# Changes to a nanobody against a SnoaL-like protein

The target was a SnoaL-like protein from an unclassified Paraburkholderia.

Target sequence: MEKDSTFDQLLSKQALHELVTLYGRAADRGDAGLFASAYHPDATVVSGSYTGPASEFVDLAIGWVRAKVRTYHQFSNELFAVRGDEAIGECYCLCVATQLIDGVPMDNLSGGRYLDRFERRNGIWKFSHRTFVLDWVIEQPSNSKKYPGPRGDWAPHDLVYQHWAAFSNIHGEGNE

Starting nanobody, numbered sequentially along the chain: EVQLVESGGGLVQAGGSLRLSCVASGITSDLRGMAWYRQPPGNERDWVATIGKKSAIYADSVKGRFTVSRDNAKNTLYLQMNSLEPEDTATYYCWDIYRNIWGQGTLVTVSS

Computed backbone of the complex, before any changes:
Amino acid sequence: MEKDSTFDQLLSKQALHELVTLYGRAADRGDAGLFASAYHPDATVVSGSYTGPASEFVDLAIGWVRAKVRTYHQFSNELFAVRGDEAIGECYCLCVATQLIDGVPMDNLSGGRYLDRFERRNGIWKFSHRTFVLDWVIEQPSNSKKYPGPRGDWAPHDLVYQHWAAFSNIHGEGNE
Amino acid sequence: EVQLVESGGGLVQAGGSLRLSCVASGITSDLRGMAWYRQPPGNERDWVATIGKKSAIYADSVKGRFTVSRDNAKNTLYLQMNSLEPEDTATYYCWDIYRNIWGQGTLVTVSS
């Protein structure tokens, strides 16, 4: 595929969209392998009080996420600009992080934006840099009542993992 | 077979110190992110601290009193606990984040 052709632009933006989407799943399932796979080895992150290598951030963030009752990330309002093997983007994020504070479940609902740089290396797009900018936050007691039906869980137990396996896992992993 | 084994727990008076160890065996590659959790009697496991390759983050309840560290040559994770309080009484577990493997825990009892 010729770089920067109309078709390459469209395919690249779709790949960047899926990268952003899978990042959210990796965080919300506490899936360290998937989370790490989103970044190039030399990528960097600015998020909250953290500034540094993405490899360090992945380890810290997954530990932090798995300490929560749950997290839930929703991404939207995506814009991407692609130039050859480099790209930048932005997206909006709504996130709920639920944790116990003195035994009481509290929801931290936040809105913010990711300001991203991407690189395509060996045909694969990944983050080279990610900055999170917090715009607002609401904290409130969480609803303690449970609803019937399937619930979210951590990797590998969440239903999403068997869901994709049923489609013969076209992401390149072997069967079984 | 990969295993994590915690040690160093015991009975200590309030204001005292303990150092916990977590030894990983059967590991064929380097340890990545590691964490300490604790489970107070009759309660859920609570996060204590997480350590990456170069840095660490702590729960607010232990910040300034506990220090996590690692010796990669020995595949060992440490938790130095100072200024212990009765509320720190719990079974302490180590967790290998990337492999999703837990140890069996070591009991710490802090008496007043």
């Amino acid at each position: 595929m010729e770089k920067d052709s109309t078709f390459d632009q469209l395919l690249s933006k779709q790949a960047l969209h899926e990268l952003v989407t899978l990042y959210g799943r990796a965080a919300d399932r506490g899936d360290a392998g998937l989370f790490a796979s989103a970044y190039h080895p030399d990528a960097t992150v600015v998020s909250g009080s953290y500034t540094g290598p993405a490899s360090e951030f992945v380890d810290l963030a997954i530990g932090w996420v798995r300490a929560k009752v749950r997290t839930y990330h929703q991404f939207s309002n995506e814009l991407f600009a692609v130039r050859g093997d480099e790209a930048i983007g932005e997206c909006y994020c709504l996130c709920v992080a639920t944790q116990l504070i003195d035994g009481v479940p509290m929801d931290n609902l936040s809105g913010g934006r990711y300001l991203d740089r991407f690189e395509r290396r060996n045909g694969i797009w990944k983050f080279s840099h990610r900055t999170f900018v917090l715009d607002w936050v609401i904290e409130q007691p969480s609803n303690s009542k449970k609803y019937p039906g399937p619930r979210g869980d951590w990797a590998p137990h969440d239903l999403v993992y068997q869901h994709w396996a049923a489609f013969s896992n076209i992401h390149g992993e072997g069967n079984e | 077979e990969v295993q994590l084994v915690e040690s160093g727990g015991g009975l200590v008076q309030a204001g005292g110190s303990l150092r916990l160890s977590c030894v990983a065996s059967g590991i064929t590659s380097d340890l990545r992110g590691m964490a300490w959790y604790r489970q107070p009697p009759g309660n859920e496991r609570d996060w204590v601290a997480t350590i990456g390759k170069k840095s660490a983050i702590y729960a607010d309840s232990v910040k300034g009193r506990f220090t996590v560290s690692r010796d990669n040559a020995k595949n060992t994770l440490y938790l130095q606990m100072n200024s212990l309080e009765p509320e720190d009484t719990a079974t302490y577990y180590c967790w290998d984040i990337y492999r999703n493997i837990w140890g069996q825990g070591t009991l710490v009892t802090v008496s007043s």

All structures and changes in binding described here were predicted by computation, and none was measured.

## Design 1: Y98H

Variant Y98H had lower predicted affinity for the target than the starting nanobody, which remained the reference, meaning the best design so far. In the binder's CDR3 loop, Y98 had rested against target helix residues A32 and G33. With histidine there, the complex could not be modelled reliably. Such small target residues leave a shallow surface that a broad ring can cover, and the smaller, more polar histidine probably covered it less well.

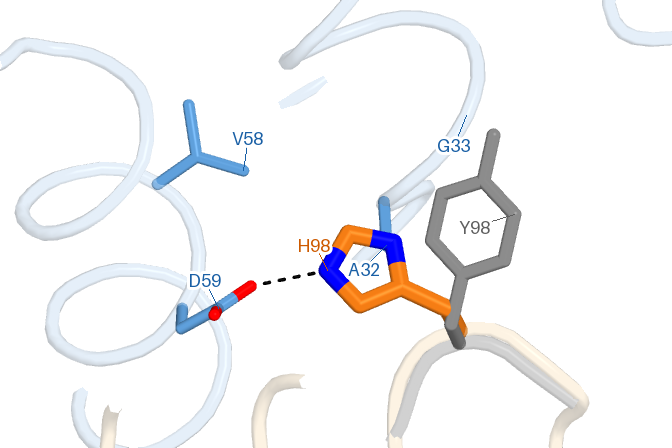
Y98H near target A32, G33 and D59, with the old side chain in gray, the new one in orange and target residues in blue. In every panel, a dashed line is a polar contact in that particular model; some don't hold up in repeat predictions, and the text doesn't count them.

## Design 2: R32Q/A56L

Against the reference, R32Q/A56L lost on predicted affinity and was dropped. Binder R32, in CDR1, had lain against target D59 and formed a salt bridge with it, while binder A56, in CDR2, only grazed target L60. The variant's placement was uncertain. Glutamine removed the positive charge and leucine added bulk, either of which might have been responsible.

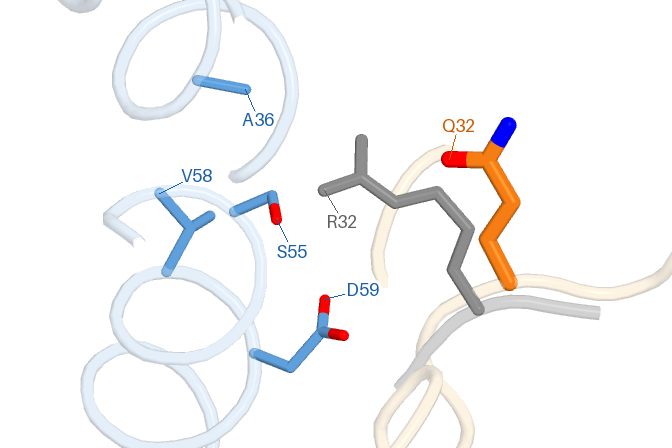
R32Q beside target A36, S55, V58 and D59.

## Design 3: R32E/I57Y

Following R32E/I57Y, the complex was predicted to be less stable, so the reference stood. No dependable structure emerged to show the new contacts. Glutamate put a negative charge where arginine had paired with target D59, suggesting repulsion. In CDR2, binder I57 had made a hydrophobic contact with target L60, and the larger tyrosine may also have fitted poorly.

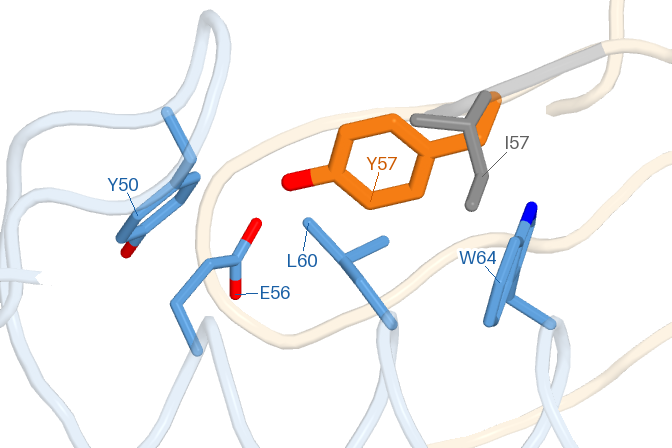
I57Y, laid onto the reference's pose, with target Y50, E56, L60 and W64.

## Design 4: R32Y/G52R

Variant R32Y/G52R had lower computed affinity than the reference and was set aside. Its binding geometry was unresolved. Tyrosine could not preserve the salt bridge to target D59. Binder G52, in CDR2, had sat at the edge of contact with target E56, D59 and L60. An arginine might seem suited to those acidic neighbours, but a site occupied by glycine may have had no room for it.

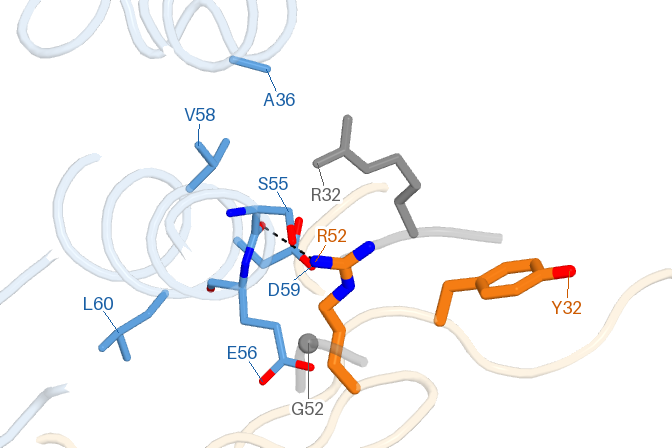
G52R and R32Y among target residues including E56, D59 and L60.

## Design 5: S55L/W95Y

Against the reference, S55L/W95Y won on predicted affinity, and both changes were carried forward. In CDR2, binder S55 had hydrogen-bonded to target E56 through both backbone and side chain. Leucine kept the backbone bond and traded the other for packing against target Y50, E56 and L60, a largely nonpolar patch suited to a hydrocarbon side chain. In CDR3, binder W95 had leaned on target R66, and tyrosine preserved that contact while adding a hydrogen bond.

Other contacts shifted too. Binder I57 reached target W64, and binder Y98 gained packing and a hydrogen bond with target D59. Binder R32 stopped packing against that aspartate, and framework residue Y37 lost its hydrogen bonds to the target backbone at G63 and A67. This design alone could not divide the credit between its changes.

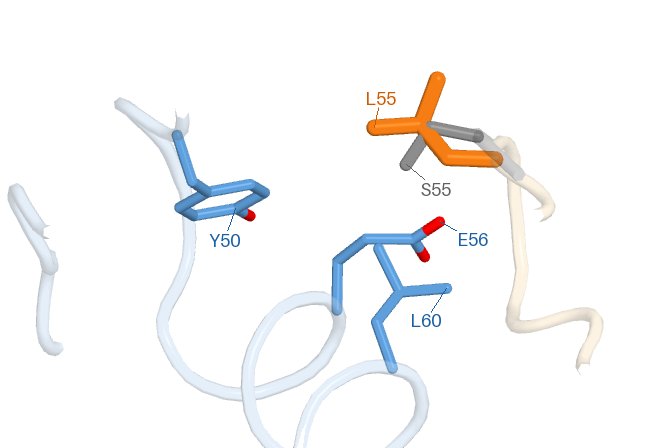
S55L beside target Y50, E56 and L60.

## Design 6: Y98W/N100D

Following Y98W/N100D, the modelled complex was far more stable, and this design became the reference. Like the tyrosine before it, binder W98 covered target A32 and G33 and hydrogen-bonded to target D59. Its larger ring system no longer packed against that aspartate but extended to target A36. Further along CDR3, N100 had only brushed target R66, A155 and P156, whereas D100 formed a salt bridge with the arginine and sat against the proline.

Binder Y37 also gained a hydrogen bond to the backbone of target R66, while binder R32 lost its salt bridge to target D59 and a hydrogen bond to the backbone of target S55. The wider aromatic surface, the new charge pair, or both plausibly outweighed those losses.

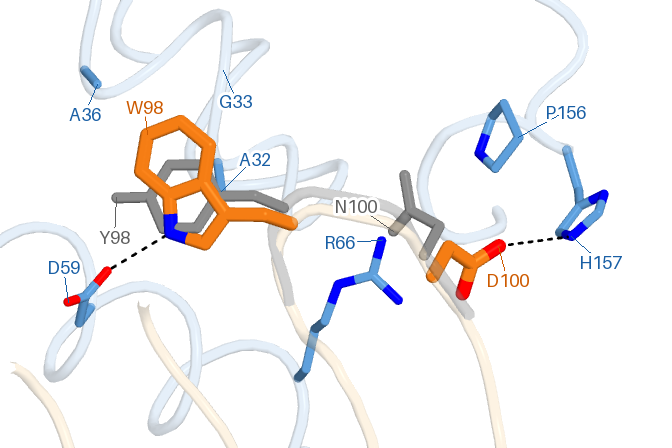
Y98W and N100D with target residues including A32, G33, A36, D59, R66 and P156.

## Design 7: R32Q/L55H

Variant R32Q/L55H had much lower predicted affinity than the reference and was discarded. It could not be placed on the target with confidence. Binder R32 by now made only marginal contact with target D59, whereas binder L55 was seated against target Y50, E56 and L60. A polar ring in place of that leucine was therefore the likelier cause, although R32Q may have contributed.

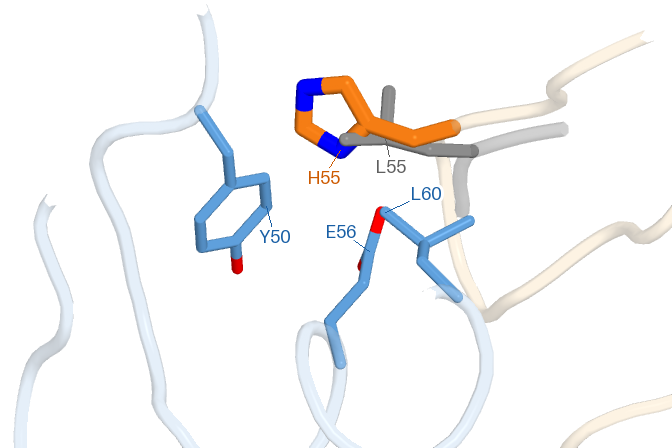
L55H near target Y50, E56 and L60.

## Design 8: G52K/W98N

Against the reference, G52K/W98N lost heavily on computed affinity, and neither change was kept. Without a trustworthy model of the variant, the explanation rested on the old contacts. Asparagine was probably too small and polar to replace tryptophan over target A32, G33 and A36. Lysine, like arginine earlier, may have crowded the space between binder position 52 and the target helix.

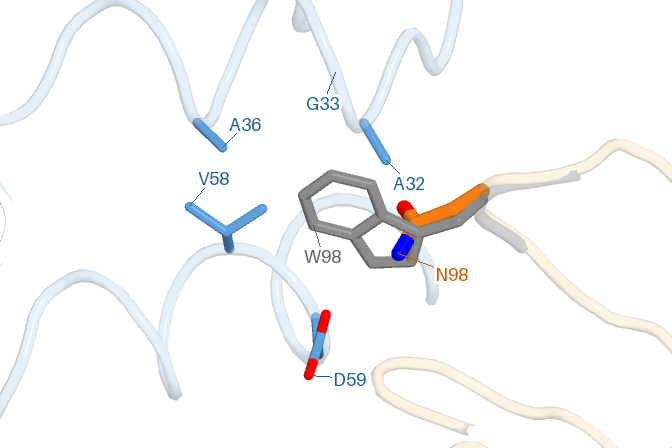
W98N, superimposed on the reference's pose, with target A32, G33, A36 and D59.

## Design 9: L55S

Following L55S, the complex was predicted to be far less stable, and the reference kept its leucine. The restored serine hydrogen-bonded to target E56 through backbone and side chain, but gave up the packing against target Y50, E56 and L60. Because this reversal was made alone, it isolated the value of binder L55. Covering the patch was apparently worth much more than the extra hydrogen bond, perhaps because surface polar groups can bond just as well to water.

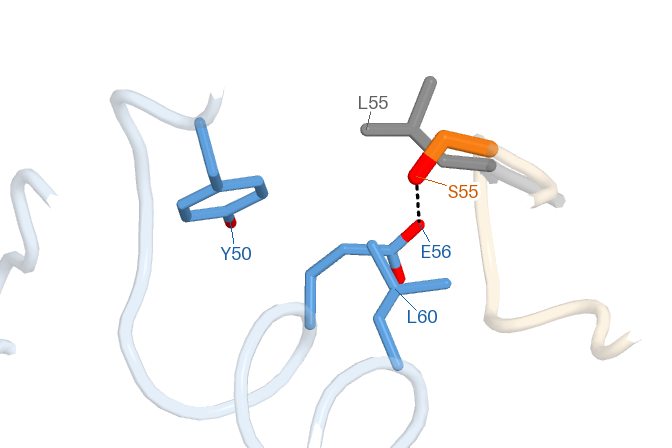
L55S next to target Y50, E56 and L60.

## Design 10: Y95F/D100L

Variant Y95F/D100L had predicted affinity similar to that of the reference, which was retained. Binder F95 still lay against target R66 but lacked the hydroxyl for a hydrogen bond. Binder L100 gave up the salt bridge to that arginine and contacted target A155 as well as P156, while binder I97 gained contact with target D59. The added packing may have offset the lost polar interactions.

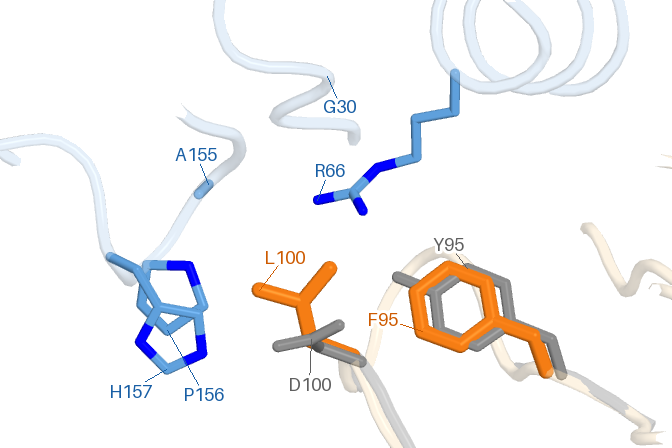
D100L and Y95F with target R66, A155, P156 and H157.

## Design 11: L55I/W98E

Against the reference, L55I/W98E lost by a wide margin on predicted affinity and went no further. No reliable binding arrangement was found. Glutamate removed the aromatic cover from target A32, G33 and A36 and brought a negative charge to a site near target D59. Isoleucine branches closer to the backbone than leucine and might have fitted target Y50 and L60 less well, but its own effect could not be separated.

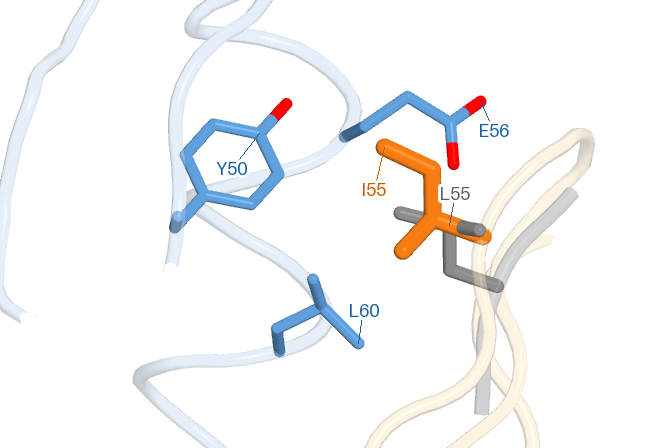
L55I alongside target Y50, E56 and L60.

## Design 12: G33K/K54Y

Following G33K/K54Y, the computed stability of the complex fell sharply, leaving the reference unchanged. Binder G33, in CDR1, had made a backbone hydrogen bond to target D59, and binder K54, in CDR2, had done likewise with target E56. The variant's contacts remained uncertain. Backbone bonds require a close approach, which a long lysine in place of glycine could have obstructed, though the tyrosine may also have interfered.

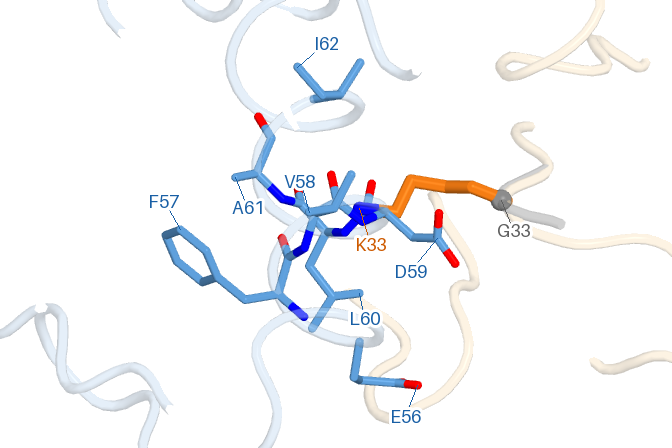
G33K, overlaid on the reference's pose, beside the target stretch from E56 to I62.

## Design 13: I97L

Variant I97L had higher predicted affinity than the reference and replaced it. In CDR3, binder I97 had touched target I62, whereas leucine settled against the neighbouring target G63. Glycine leaves a hollow on a helix surface, and moving the side-chain branch outward may have let leucine fill it. The isomers share size and nonpolar character, so shape was the likely explanation.

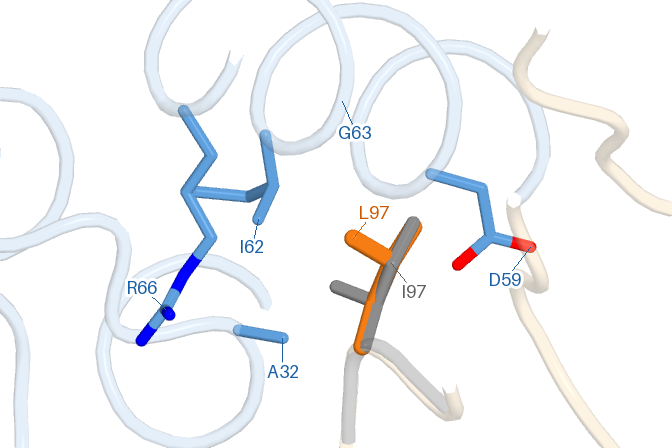
I97L with target D59, I62, G63 and R66.

## Design 14: K53H/W98F

Against the reference, K53H/W98F roughly tied on predicted affinity and was not adopted. In CDR2, binder H53 kept the backbone hydrogen bond that lysine had made to target E56. Binder F98 still covered target A32, G33 and A36, but could not hydrogen-bond to target D59.

Elsewhere, binder R32 regained its packing and salt bridge with target D59 and its bond to the backbone of target S55. Meanwhile, target R66 lost its backbone bond with binder Y37 and its salt bridge with binder D100. These exchanges may have balanced out, and they suggested that aromatic coverage at binder position 98 mattered more than its hydrogen bond.

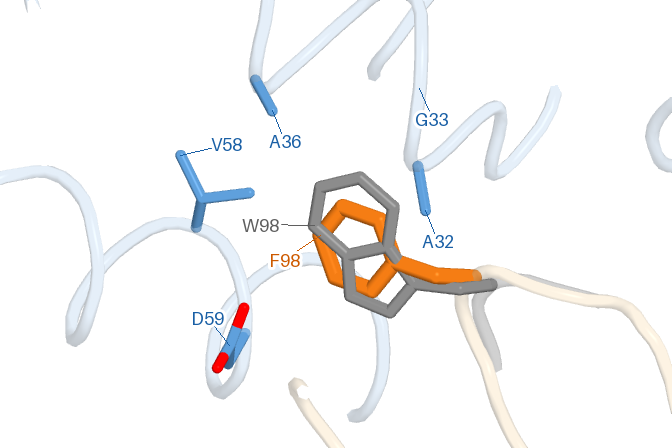
W98F beside target A32, G33, A36 and D59.

## Design 15: A56P/I57L

Following A56P/I57L, the complex was expected to be much less stable, and the reference stayed in place. Binder A56 had scarcely reached target L60, while binder I57 had rested on target W64. The variant yielded no convincing structure of the complex. Proline restricts the backbone and lacks an amide hydrogen, so it may have distorted CDR2 beside the valuable L55. Leucine could also have matched target W64 less closely.

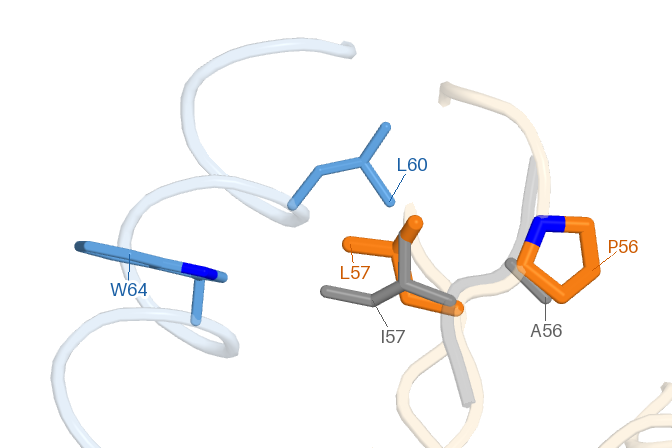
I57L and A56P, laid onto the reference's pose, with target L60 and W64.

## Design 16: R32T/L97W

Variant R32T/L97W had far lower modelled affinity than the reference and was not carried forward. Its position on the target was poorly defined. Tryptophan was probably too bulky for the space leucine had occupied against target G63. Binder R32 had only skimmed target D59, but a cost from threonine could not be excluded.

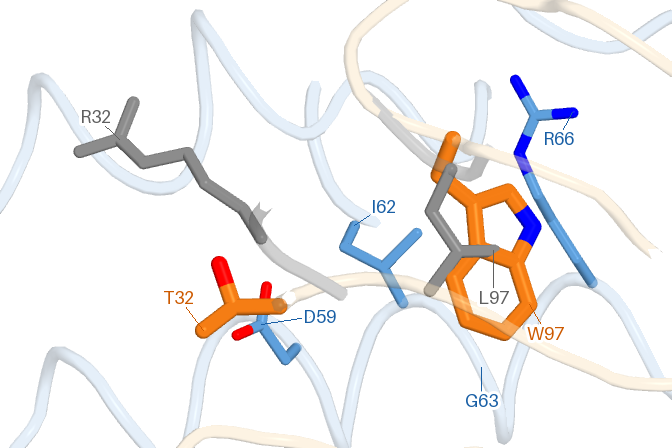
L97W and R32T near target D59, I62, G63 and R66.

## Design 17: D100H

Against the reference, D100H lost on predicted affinity, so aspartate was retained. Histidine replaced the salt bridge to target R66 with a hydrogen bond and contacted target A155 in addition to P156. A mostly neutral, polar ring may have offered neither aspartate's charge attraction nor leucine's hydrophobic surface. The contacts did not fully explain the result, since designs 10 and 14 had lost the same salt bridge without a clear penalty.

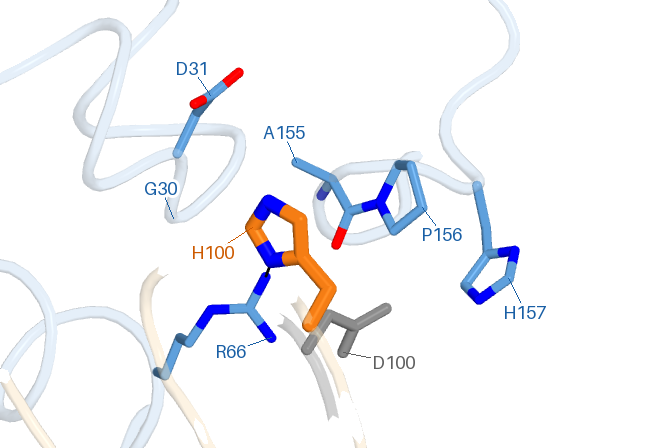
D100H with target R66, A155, P156 and H157.

## The final design: S55L/W95Y/I97L/Y98W/N100D

The best design overall was design 13, which included the changes from designs 5 and 6. Its predicted binding was far better than that of the starting nanobody, and its interface was modelled with confidence.

Final sequence: EVQLVESGGGLVQAGGSLRLSCVASGITSDLRGMAWYRQPPGNERDWVATIGKKLAIYADSVKGRFTVSRDNAKNTLYLQMNSLEPEDTATYYCYDLWRDIWGQGTLVTVSS

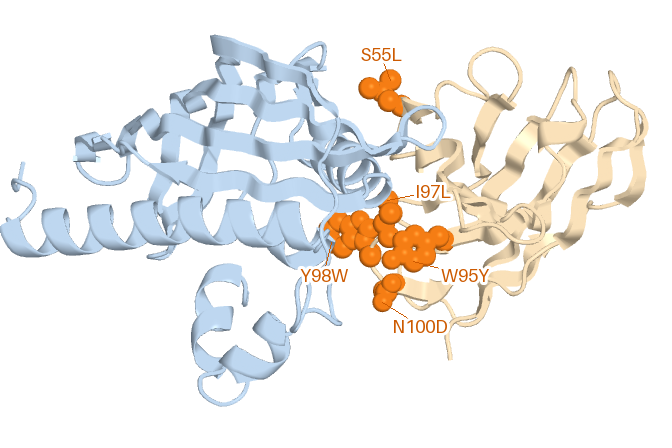
The whole final complex, with the target in pale blue, the binder in pale orange and the side chains that differ from the start as orange spheres.

## What the predictions favored against this target

The predictions favored well-fitted nonpolar side chains against the target's helices. The clearest evidence, from single changes, supported leucine at binder position 55, against target Y50, E56 and L60, and leucine at binder position 97, over target G63. Binder position 98 was best served by a broad hydrophobic ring, tryptophan or phenylalanine, across target A32, G33 and A36. Around target R66 and P156, binder Y95 with D100 was favored, and the nonpolar pair F95 with L100 did about as well.

Backbone hydrogen bonds supported these contacts, from binder G33 to target D59 and from binder K53 and K54 to target E56. Binder Y37, W47, T50 and I57 completed the interface at target R66, A67, G63 and W64, respectively.

Taken singly, serine at binder position 55 and histidine at 98 or 100 were disfavored. Paired changes argued more tentatively against long side chains in place of binder G33 or G52, proline at 56, tryptophan at 97, and asparagine or glutamate at 98. Every design that replaced binder R32 or I57 also had weaker predicted binding, though always alongside another change, so keeping both was the cautious choice.